Student: Here is the target, chloroplastic pyridoxal reductase (PLR1) from Arabidopsis thaliana: CSNNTSNITTFKPLKLPLFWPWQKVKMGPLSVSPMGFGTWAWGNQLLWGYQTSMDDQLQQAFELALENGINLFDTADSYGTGRLNGQSERLLGKFIKESQGLKGKQNEVVVATKFAAYPWRLTSGQFVNACRASLDRLQIDQLGIGQLHWSTASYAPLQELVLWDGLVQMYEKGLVRAVGVSNYGPQQLVKIHDYLKTRGVPLCSAQVQFSLLSMGKEQLEIKSICDELGIRLISYSPLGLGMLTGKYSSSKLPTGPRSLLFRQILPGLEPLLLALSEIAKKRGKTMPQVAINWCICKGTVPIPGIKSVRHVEDNLGALGWKLTNDEQLQLEYAAKESPKSMIQNIFQTR

And here is the starting minibinder: MKIRVEIRVESDDPEVLRYIALLIKWLVEEISKKYGVKVEVEIEERDGELRIRVEIEGDNPEALEKALEELEFRILYLAFELGAEVEIRIERE

A model of the two together, with the target as the first chain:
Amino acid sequence: CSNNTSNITTFKPLKLPLFWPWQKVKMGPLSVSPMGFGTWAWGNQLLWGYQTSMDDQLQQAFELALENGINLFDTADSYGTGRLNGQSERLLGKFIKESQGLKGKQNEVVVATKFAAYPWRLTSGQFVNACRASLDRLQIDQLGIGQLHWSTASYAPLQELVLWDGLVQMYEKGLVRAVGVSNYGPQQLVKIHDYLKTRGVPLCSAQVQFSLLSMGKEQLEIKSICDELGIRLISYSPLGLGMLTGKYSSSKLPTGPRSLLFRQILPGLEPLLLALSEIAKKRGKTMPQVAINWCICKGTVPIPGIKSVRHVEDNLGALGWKLTNDEQLQLEYAAKESPKSMIQNIFQTR
Amino acid sequence: MKIRVEIRVESDDPEVLRYIALLIKWLVEEISKKYGVKVEVEIEERDGELRIRVEIEGDNPEALEKALEELEFRILYLAFELGAEVEIRIERE
Repeated sequence: CSNNTSNITTFKPLKLPLFWPWQKVKMGPLSVSPMGFGTWAWGNQLLWGYQTSMDDQLQQAFELALENGINLFDTADSYGTGRLNGQSERLLGKFIKESQGLKGKQNEVVVATKFAAYPWRLTSGQFVNACRASLDRLQIDQLGIGQLHWSTASYAPLQELVLWDGLVQMYEKGLVRAVGVSNYGPQQLVKIHDYLKTRGVPLCSAQVQFSLLSMGKEQLEIKSICDELGIRLISYSPLGLGMLTGKYSSSKLPTGPRSLLFRQILPGLEPLLLALSEIAKKRGKTMPQVAINWCICKGTVPIPGIKSVRHVEDNLGALGWKLTNDEQLQLEYAAKESPKSMIQNIFQTR
Repeated sequence: MKIRVEIRVESDDPEVLRYIALLIKWLVEEISKKYGVKVEVEIEERDGELRIRVEIEGDNPEALEKALEELEFRILYLAFELGAEVEIRIERE
């Protein structure tokens, strides 16, 4: 404290963007909370251990997110394993419909879903029908964002043009308020942006794996293109499938198929995990909160998963504060020192 | 030097299995180009199960290990995205 405070009676108003849920960010024509939630775990028996007995807790977690100002929920028509195909959308629709806090306001929730680029979706009409099927499972009349889940440019480029026309039709028919893409690399992102623009359809969002484990040259190039073109980047897997939580170590791996990925990557992450732990302790936060806050600091909208009330409570703690520039650089330096990082989804293009 | 990989993928949806098989064929060609290794793949589809046998061969042990690591990662992530069950078994010579 300066002794000059007796001679200075004014102070600057606090105008820092602290990432409170009511400080919405633009995503095309939409205003969304600075963090959303992903529903990949809803119906995923293999990776996330979903059982229907968990539905009540998932519903409570959804309500907690809403009560705390979150309005963006991301799902996909492919979410749900085996016989539970589409279950994520069905659960989200159920929770929206049953929510007491949303009575008369269901349209204030921004539902983002993704339509898989399956090989049997060969006409724009078939792709539009996929959107209608998602609306039926969700029990809503219009999506906030309809997203092409991945590009087919690398193996079926003619199909991709059909899917792009499908997105145009979804928009023109009013089935979606906005369109987006997922897993698009820098070159393909520019191409679809230009294609949609000539047809009067703004591309509002691009969704890729983006985290302290996935911030290499290509991911940063995608972010730069999004900034130039007015596209909001949505960060999926902001916690690296759990590697950034501090819950696991070389001697304490997750059960199931994630253990293979953790064995490859986790042994070299000690510098990053220590930096996360040090900053978390200093700020009175958890490691997940620091990792998610970093994604927001980079100008992305992260969508950590909803698996329980406890997870939502923790993730909400990523909001309302901001890492300093020095803390961001410390984390980024530690991440670059790690010998391995997450490899991108097979579908991510150039 | 050779590495053999056996991958089992299960799904209730035969169209998803067929799609995974096509993507894996594409993936192994990309890995072969990227790391300068020879890759042979055999794919058998039966009764809700996809069996994939991959043989990776080359003179550079580091390139073989990197190719194997990328193959494992991408197959697991692909199975996760499409809701398929996956098992991977690796045999090194």

How does it sit?

Tutor: Its second helix supplies most of the interface, with Phe73, Tyr77 and Phe80 against the target. From its first helix, Tyr19 reaches target Trp150 and Tyr155. All structures and outcomes here come from scored predictions of the complex, not from measurements.

Student: What about p.Glu72Met, p.Leu76Met and p.Phe80Leu, in the second helix?

Tutor: Glu72 hydrogen-bonds to target Gln264, Leu76 touches target Leu260 and Leu261, and Phe80 meets target Trp40, Leu46 and Leu47. The variant is far superior by the score and becomes the best design so far. Met72 now meets target Leu260, Met76 target Leu47 and Pro257, and Leu80 target Trp40, Leu47 and Trp48. Aliphatic chains probably fit this greasy surface better, though no mutation earns the credit alone.

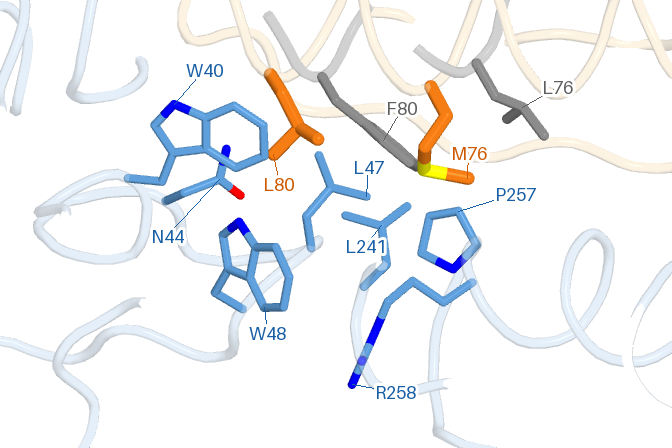
Mutations p.Phe80Leu and p.Leu76Met near target Trp40, Leu47 and Pro257, with old side chains gray, new ones orange and target residues blue. Dashes in these pictures mark polar contacts in a single prediction; the text follows the consensus of the predictions, so the two can differ.

Student: And p.Met72Leu with p.Glu81Gln?

Tutor: Met72 touches target Leu260, while Glu81 hydrogen-bonds to target Ser78, His149, Asn183 and Asn345. The predicted effect is neutral, so neither is kept. Leu72 adds target Leu261, but Gln81 loses the His149 and Asn183 bonds; a gain and a loss may cancel.

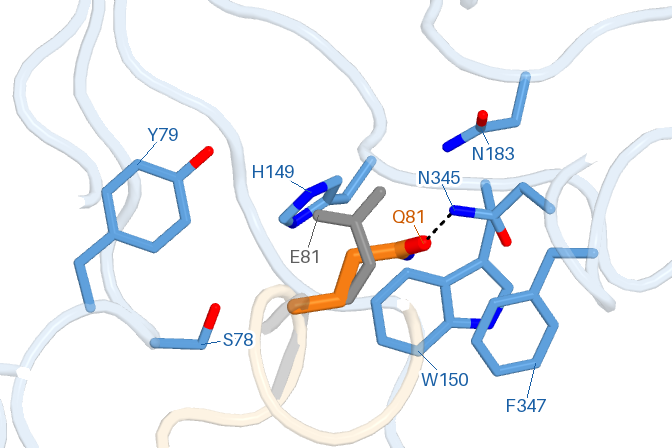
Mutation p.Glu81Gln among target His149, Asn183 and Asn345.

Student: Suppose p.Met72Leu comes with p.Leu82Phe?

Tutor: Met72 again starts on target Leu260, and Leu82 lies against target Tyr118 and Trp150. This variant is far inferior by the score and is dropped. It cannot be placed reliably on the target, so there are no contacts to interpret. Since Leu72 is tolerated in the previous variant, Phe82 may be too bulky.

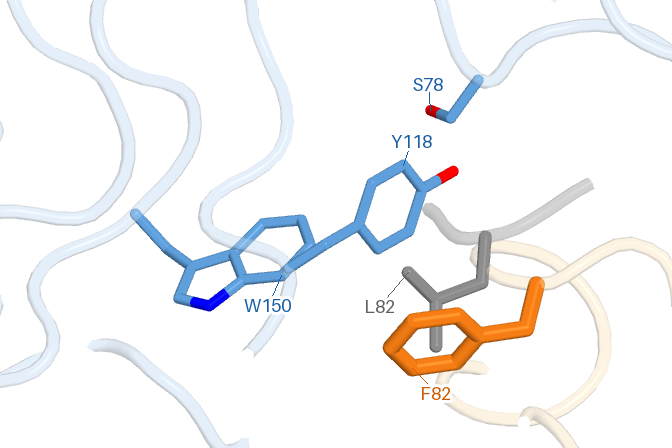
Mutation p.Leu82Phe beside target Ser78, Tyr118 and Trp150.

Student: And p.Met72Leu with p.Leu78Met?

Tutor: Met72 contacts target Leu260, and Leu78 target Ile346 and Phe347. The predicted effect is positive, and both carry forward. Leu72 spans target Leu260 and Leu261, while Met78 keeps only Ile346 and binder Leu82 picks up Phe347. Broader packing on the target's leucines may help, but the mutations are not separated.

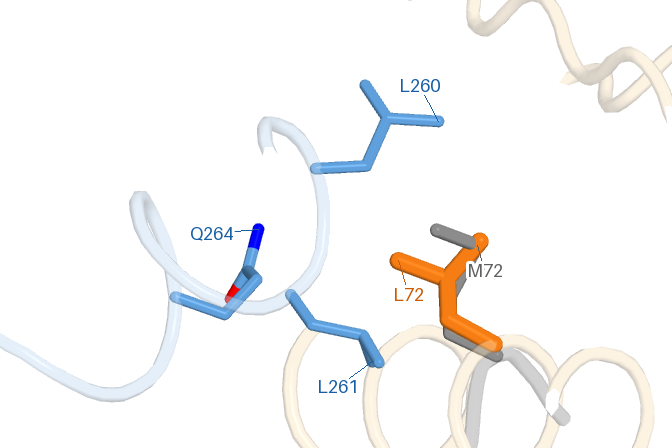
Mutation p.Met72Leu near target Leu260, Leu261 and Gln264.

Student: What do p.Met78Leu and p.Leu80Trp do?

Tutor: Met78 rests on target Ile346, and Leu80 on target Trp40, Leu47 and Trp48. By the score the pair is inferior, so it is set aside. Leu78 regains target Phe347; Trp80 leaves Trp48 and reaches target Pro257, Arg258 and Leu261. Binder Asp12 and Val16 lose contacts, suggesting that the large ring shifts the binder.

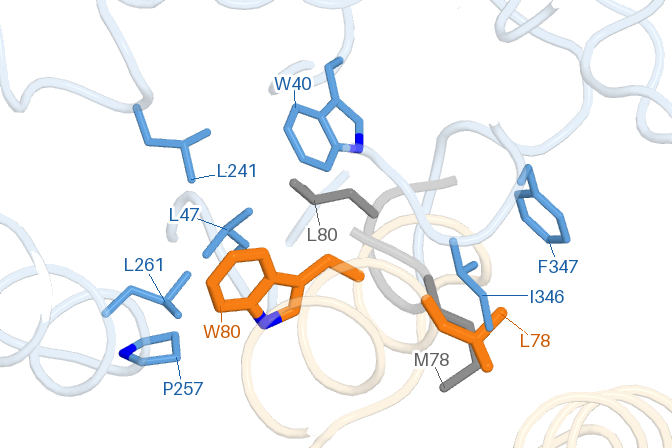
Mutations p.Leu80Trp and p.Met78Leu with target Trp40, Pro257 and Phe347.

Student: How about p.Phe73Tyr with p.Met78Leu?

Tutor: Phe73 nestles among target Leu261, Ile265, Met342 and Ile343, and Met78 touches target Ile346. The score is about level, and neither stays. Tyr73 hydrogen-bonds to target Gln209 and the Ile343 backbone but loses Ile265; Leu78 regains target Phe347. The new bonds may only repay the cost of burying a hydroxyl.

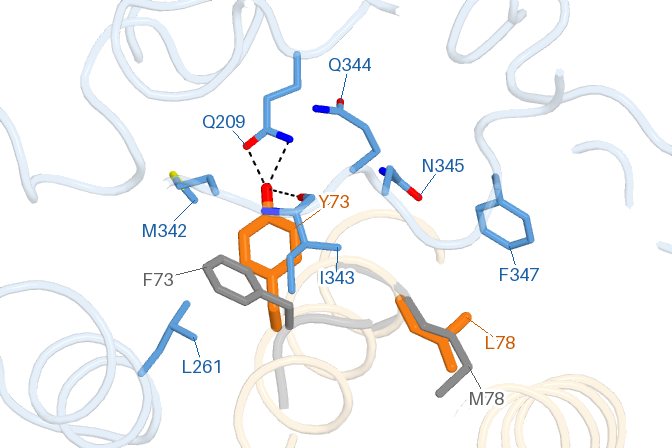
Mutations p.Phe73Tyr and p.Met78Leu near target Gln209, Ile343 and Phe347.

Student: And p.Met78Phe alone?

Tutor: Met78 contacts target Ile346. The predicted effect is strongly negative, so methionine stays. Phe78 still touches Ile346, but binder Asp12 loses target Gly82 and Arg83, and binder Tyr19 loses target Tyr118. A rigid ring here probably disturbs how the binder sits.

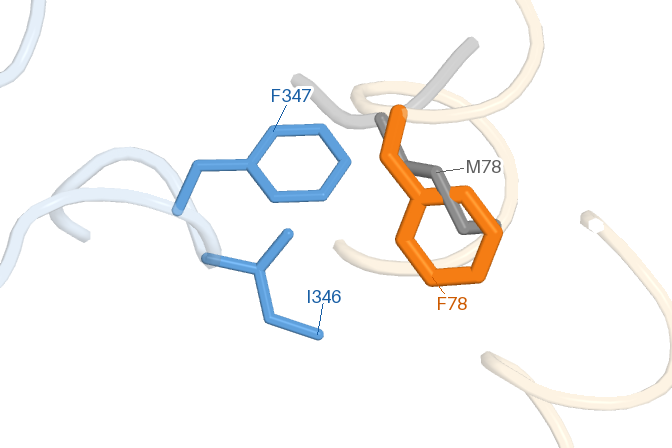
Mutation p.Met78Phe beside target Ile346 and Phe347.

Student: What about p.Arg18Glu with p.Met78Leu?

Tutor: Arg18, in the first helix, has no lasting target contact, and Met78 touches target Ile346. Slightly superior by the score, this becomes the best design so far. Leu78 covers target Ile346 and Phe347, while Glu18 finds no partner. Leu78 also appears in variants that bring no gain, so the contacts do not settle the cause.

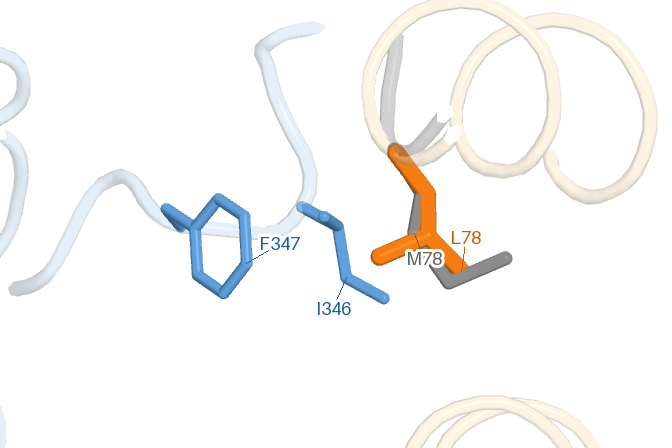
Mutation p.Met78Leu beside target Ile346 and Phe347.

Student: And p.Glu18Arg with p.Ile88Phe?

Tutor: Glu18 is free of the target, and Ile88, on the fourth strand, touches target Leu260. The score hardly moves, and neither is adopted. Arg18 stays free, and Phe88 adds target Pro257. Binder Leu72 and Phe73 lose some packing, perhaps offsetting that.

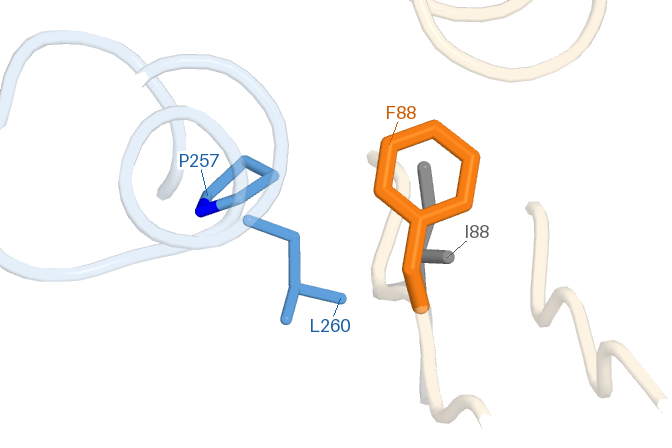
Mutation p.Ile88Phe near target Pro257 and Leu260.

Student: What of p.Glu18Arg with p.Phe73Trp?

Tutor: Glu18 has no partner; Phe73 occupies the hydrophobic patch around target Leu261 and Met342. The predicted effect is negligible, so the design is unchanged. Trp73 adds target Leu241 and Met243, while binder Glu65 and Glu69 lose target Gln264. The patch seems to accept a larger ring without rewarding it.

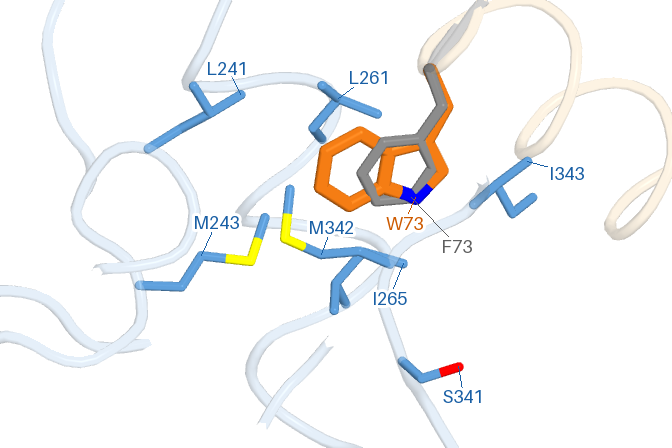
Mutation p.Phe73Trp among target Leu241, Met243, Leu261 and Met342.

Student: And p.Glu18Arg with p.Lys66Ala?

Tutor: Neither Glu18 nor the second helix's Lys66 consistently touches the target. The variant is inferior by the score and is discarded. The new residues make no lasting contact either, so the contacts leave this unexplained.

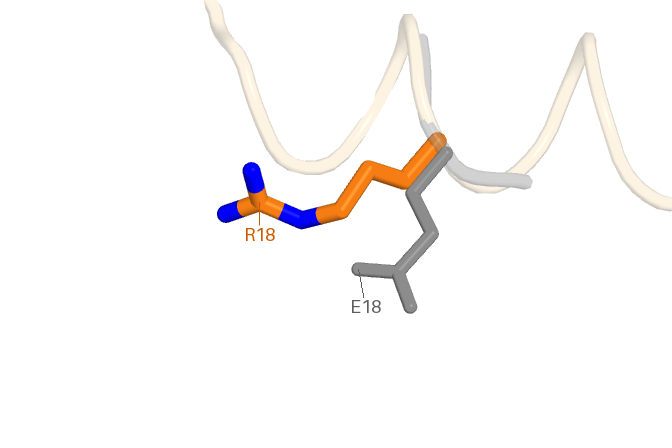
Mutation p.Glu18Arg, with no target residue close enough to draw.

Student: How does p.Glu18Arg fare with p.Tyr77Phe?

Tutor: Glu18 is unengaged, whereas Tyr77 hydrogen-bonds to target Gln209 and Ser237 and lies against target Tyr236. The predicted effect is negative, and neither is kept. Phe77 retains much of the packing but loses Tyr236 and the hydrogen bonds. Since Arg18 also occurs in neutral variants, the missing hydroxyl is the likelier cause.

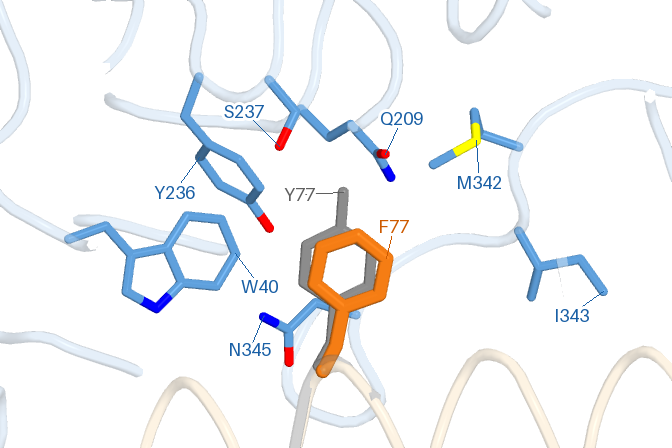
Mutation p.Tyr77Phe near target Gln209, Tyr236 and Ser237.

Student: And p.Glu18Arg with p.Glu69Gln?

Tutor: Glu18 lacks a partner; Glu69 forms a salt bridge with target Lys340 and touches target Gln264 and Ile265. This pair scores as inferior and is left behind. Gln69 touches only target Ile343, and binder Glu65 loses its bond to Gln264. Losing the charge pair plausibly matters, though it is not tested alone.

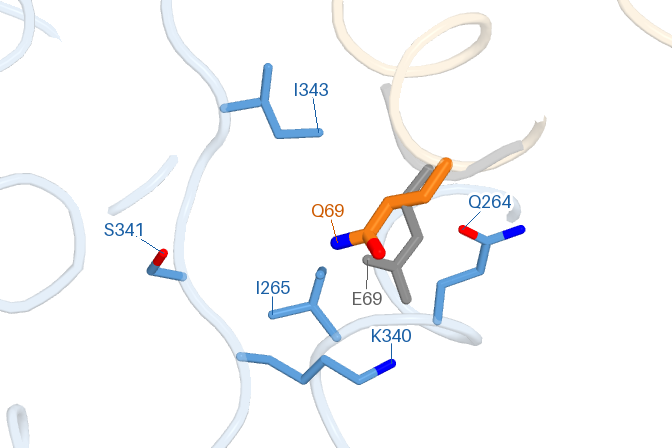
Mutation p.Glu69Gln near target Gln264, Lys340 and Ile343.

Student: What about p.Glu15Arg, p.Glu70Met and p.Ala84Ser?

Tutor: Glu15, in the first helix, lies on target Trp120, and Glu70 on target Ile343; Ala84, in a loop, grazes target Thr81. The predicted effect is positive, and all three join the best design so far. Arg15 stays on Trp120, Met70 only brushes Ile343, and Ser84 skims target Asn44 and Thr81. A cation against tryptophan's ring may help, but the contributions cannot be separated.

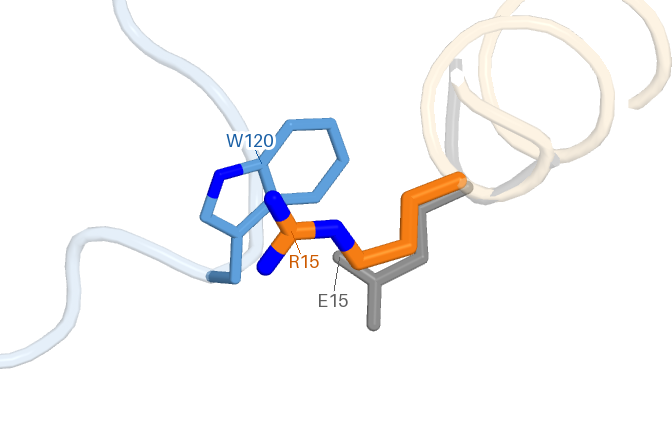
Mutation p.Glu15Arg beside target Trp120.

Student: And p.Val16Leu, p.Trp26Arg and p.Glu85Asp?

Tutor: In the first helix, Val16 touches target Tyr118 and Trp120, and Trp26 target Ser154 and Ile346. Glu85, on the fourth strand, hydrogen-bonds to target Thr81 and the Gln45 and Leu46 backbone. The variant roughly ties by the score and is not kept. Leu16 holds the same partners, Arg26 gives up Ile346 but bonds to Ser154 and meets target Tyr155, and the shorter Asp85 loses Gln45. These exchanges may balance.

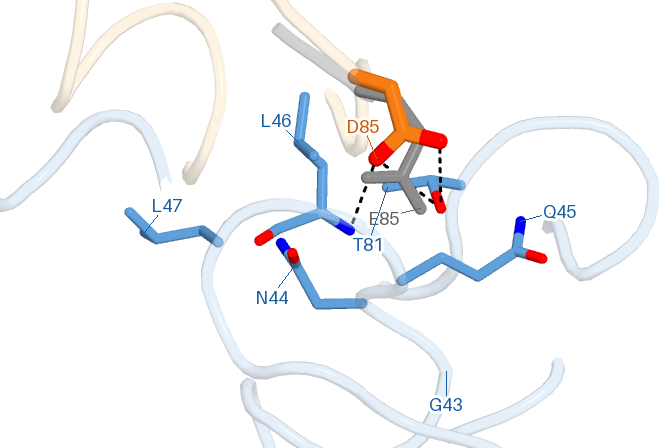
Mutation p.Glu85Asp near target Gln45, Leu46 and Thr81.

Student: What happens with p.Tyr77Phe and p.Glu81Tyr?

Tutor: Tyr77 bonds to target Gln209 and Ser237, and Glu81's partners include target His149, Asn183 and Asn345. The predicted effect is negative, so both are dropped. Phe77 loses its hydrogen bonds, while Tyr81 trades the His149 bond for one to target Tyr236. Both variants with Phe77 are inferior, which again points toward its missing hydroxyl.

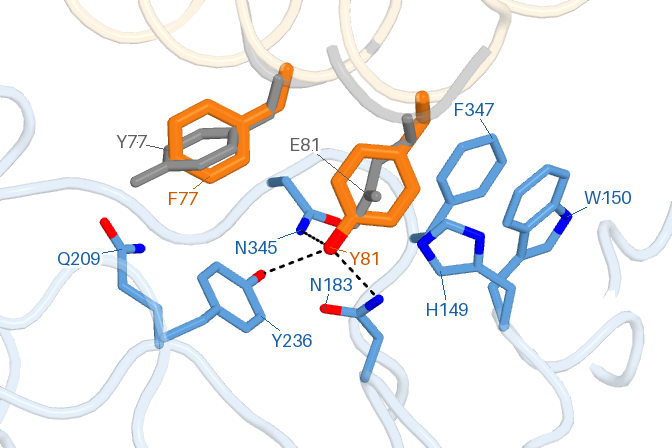
Mutations p.Glu81Tyr and p.Tyr77Phe among target His149, Asn183, Gln209 and Tyr236.

Student: And p.Val16Leu, p.Leu22Met and p.Glu85Asp?

Tutor: Val16 meets target Tyr118 and Trp120, Leu22 in the first helix has no regular partner, and Glu85 holds target Gln45, Leu46 and Thr81. The score is essentially unchanged, and none carries forward. Leu16 keeps its neighbors, Met22 reaches target Tyr155, and Asp85 loses Gln45, possibly another even trade.

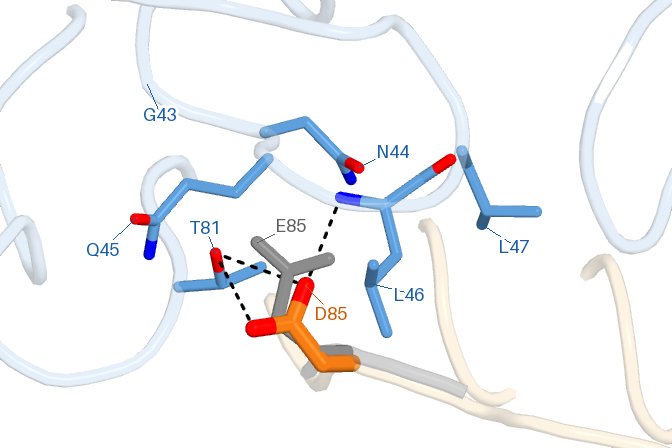
Mutation p.Glu85Asp beside target Gln45, Leu46 and Thr81.

Student: Which design is best overall?

Tutor: It carries p.Glu15Arg, p.Arg18Glu, p.Glu70Met, p.Glu72Leu, p.Leu76Met, p.Phe80Leu and p.Ala84Ser. It is far superior to the start by the score, with a confidently predicted interface: MKIRVEIRVESDDPRVLEYIALLIKWLVEEISKKYGVKVEVEIEERDGELRIRVEIEGDNPEALEKALEMLLFRIMYLALELGSEVEIRIERE

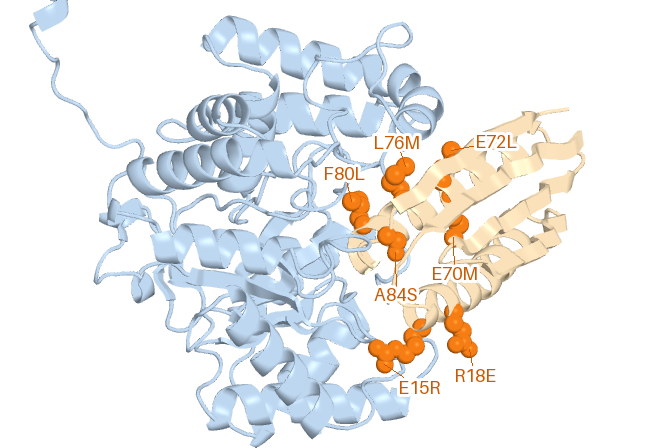
The final complex, with the target pale blue, the binder pale orange and side chains that differ from the start as orange spheres.

Student: So what does this target want from a binder?

Tutor: The predictions favor a second helix with medium-sized hydrophobic side chains: Leu72, Met76 and Leu80 across the target surface from Leu260 to Trp40, Leu78 on target Ile346 and Phe347, and Leu82 on target Trp150. Binder position 73 accepts phenylalanine, tyrosine or tryptophan.

They also favor keeping polar anchors: Tyr77's hydroxyl toward target Gln209 and Ser237, and Glu69's charge opposite target Lys340. Binder Glu81 and Glu85 add hydrogen bonds but appear to tolerate similar residues. In the first helix, Arg15, Val16 and Tyr19 cover the target's aromatic loops.

What they disfavor is an aromatic ring at binder position 78 and, less certainly, at 80 or 82. Extra contacts alone do not ensure stronger predicted binding.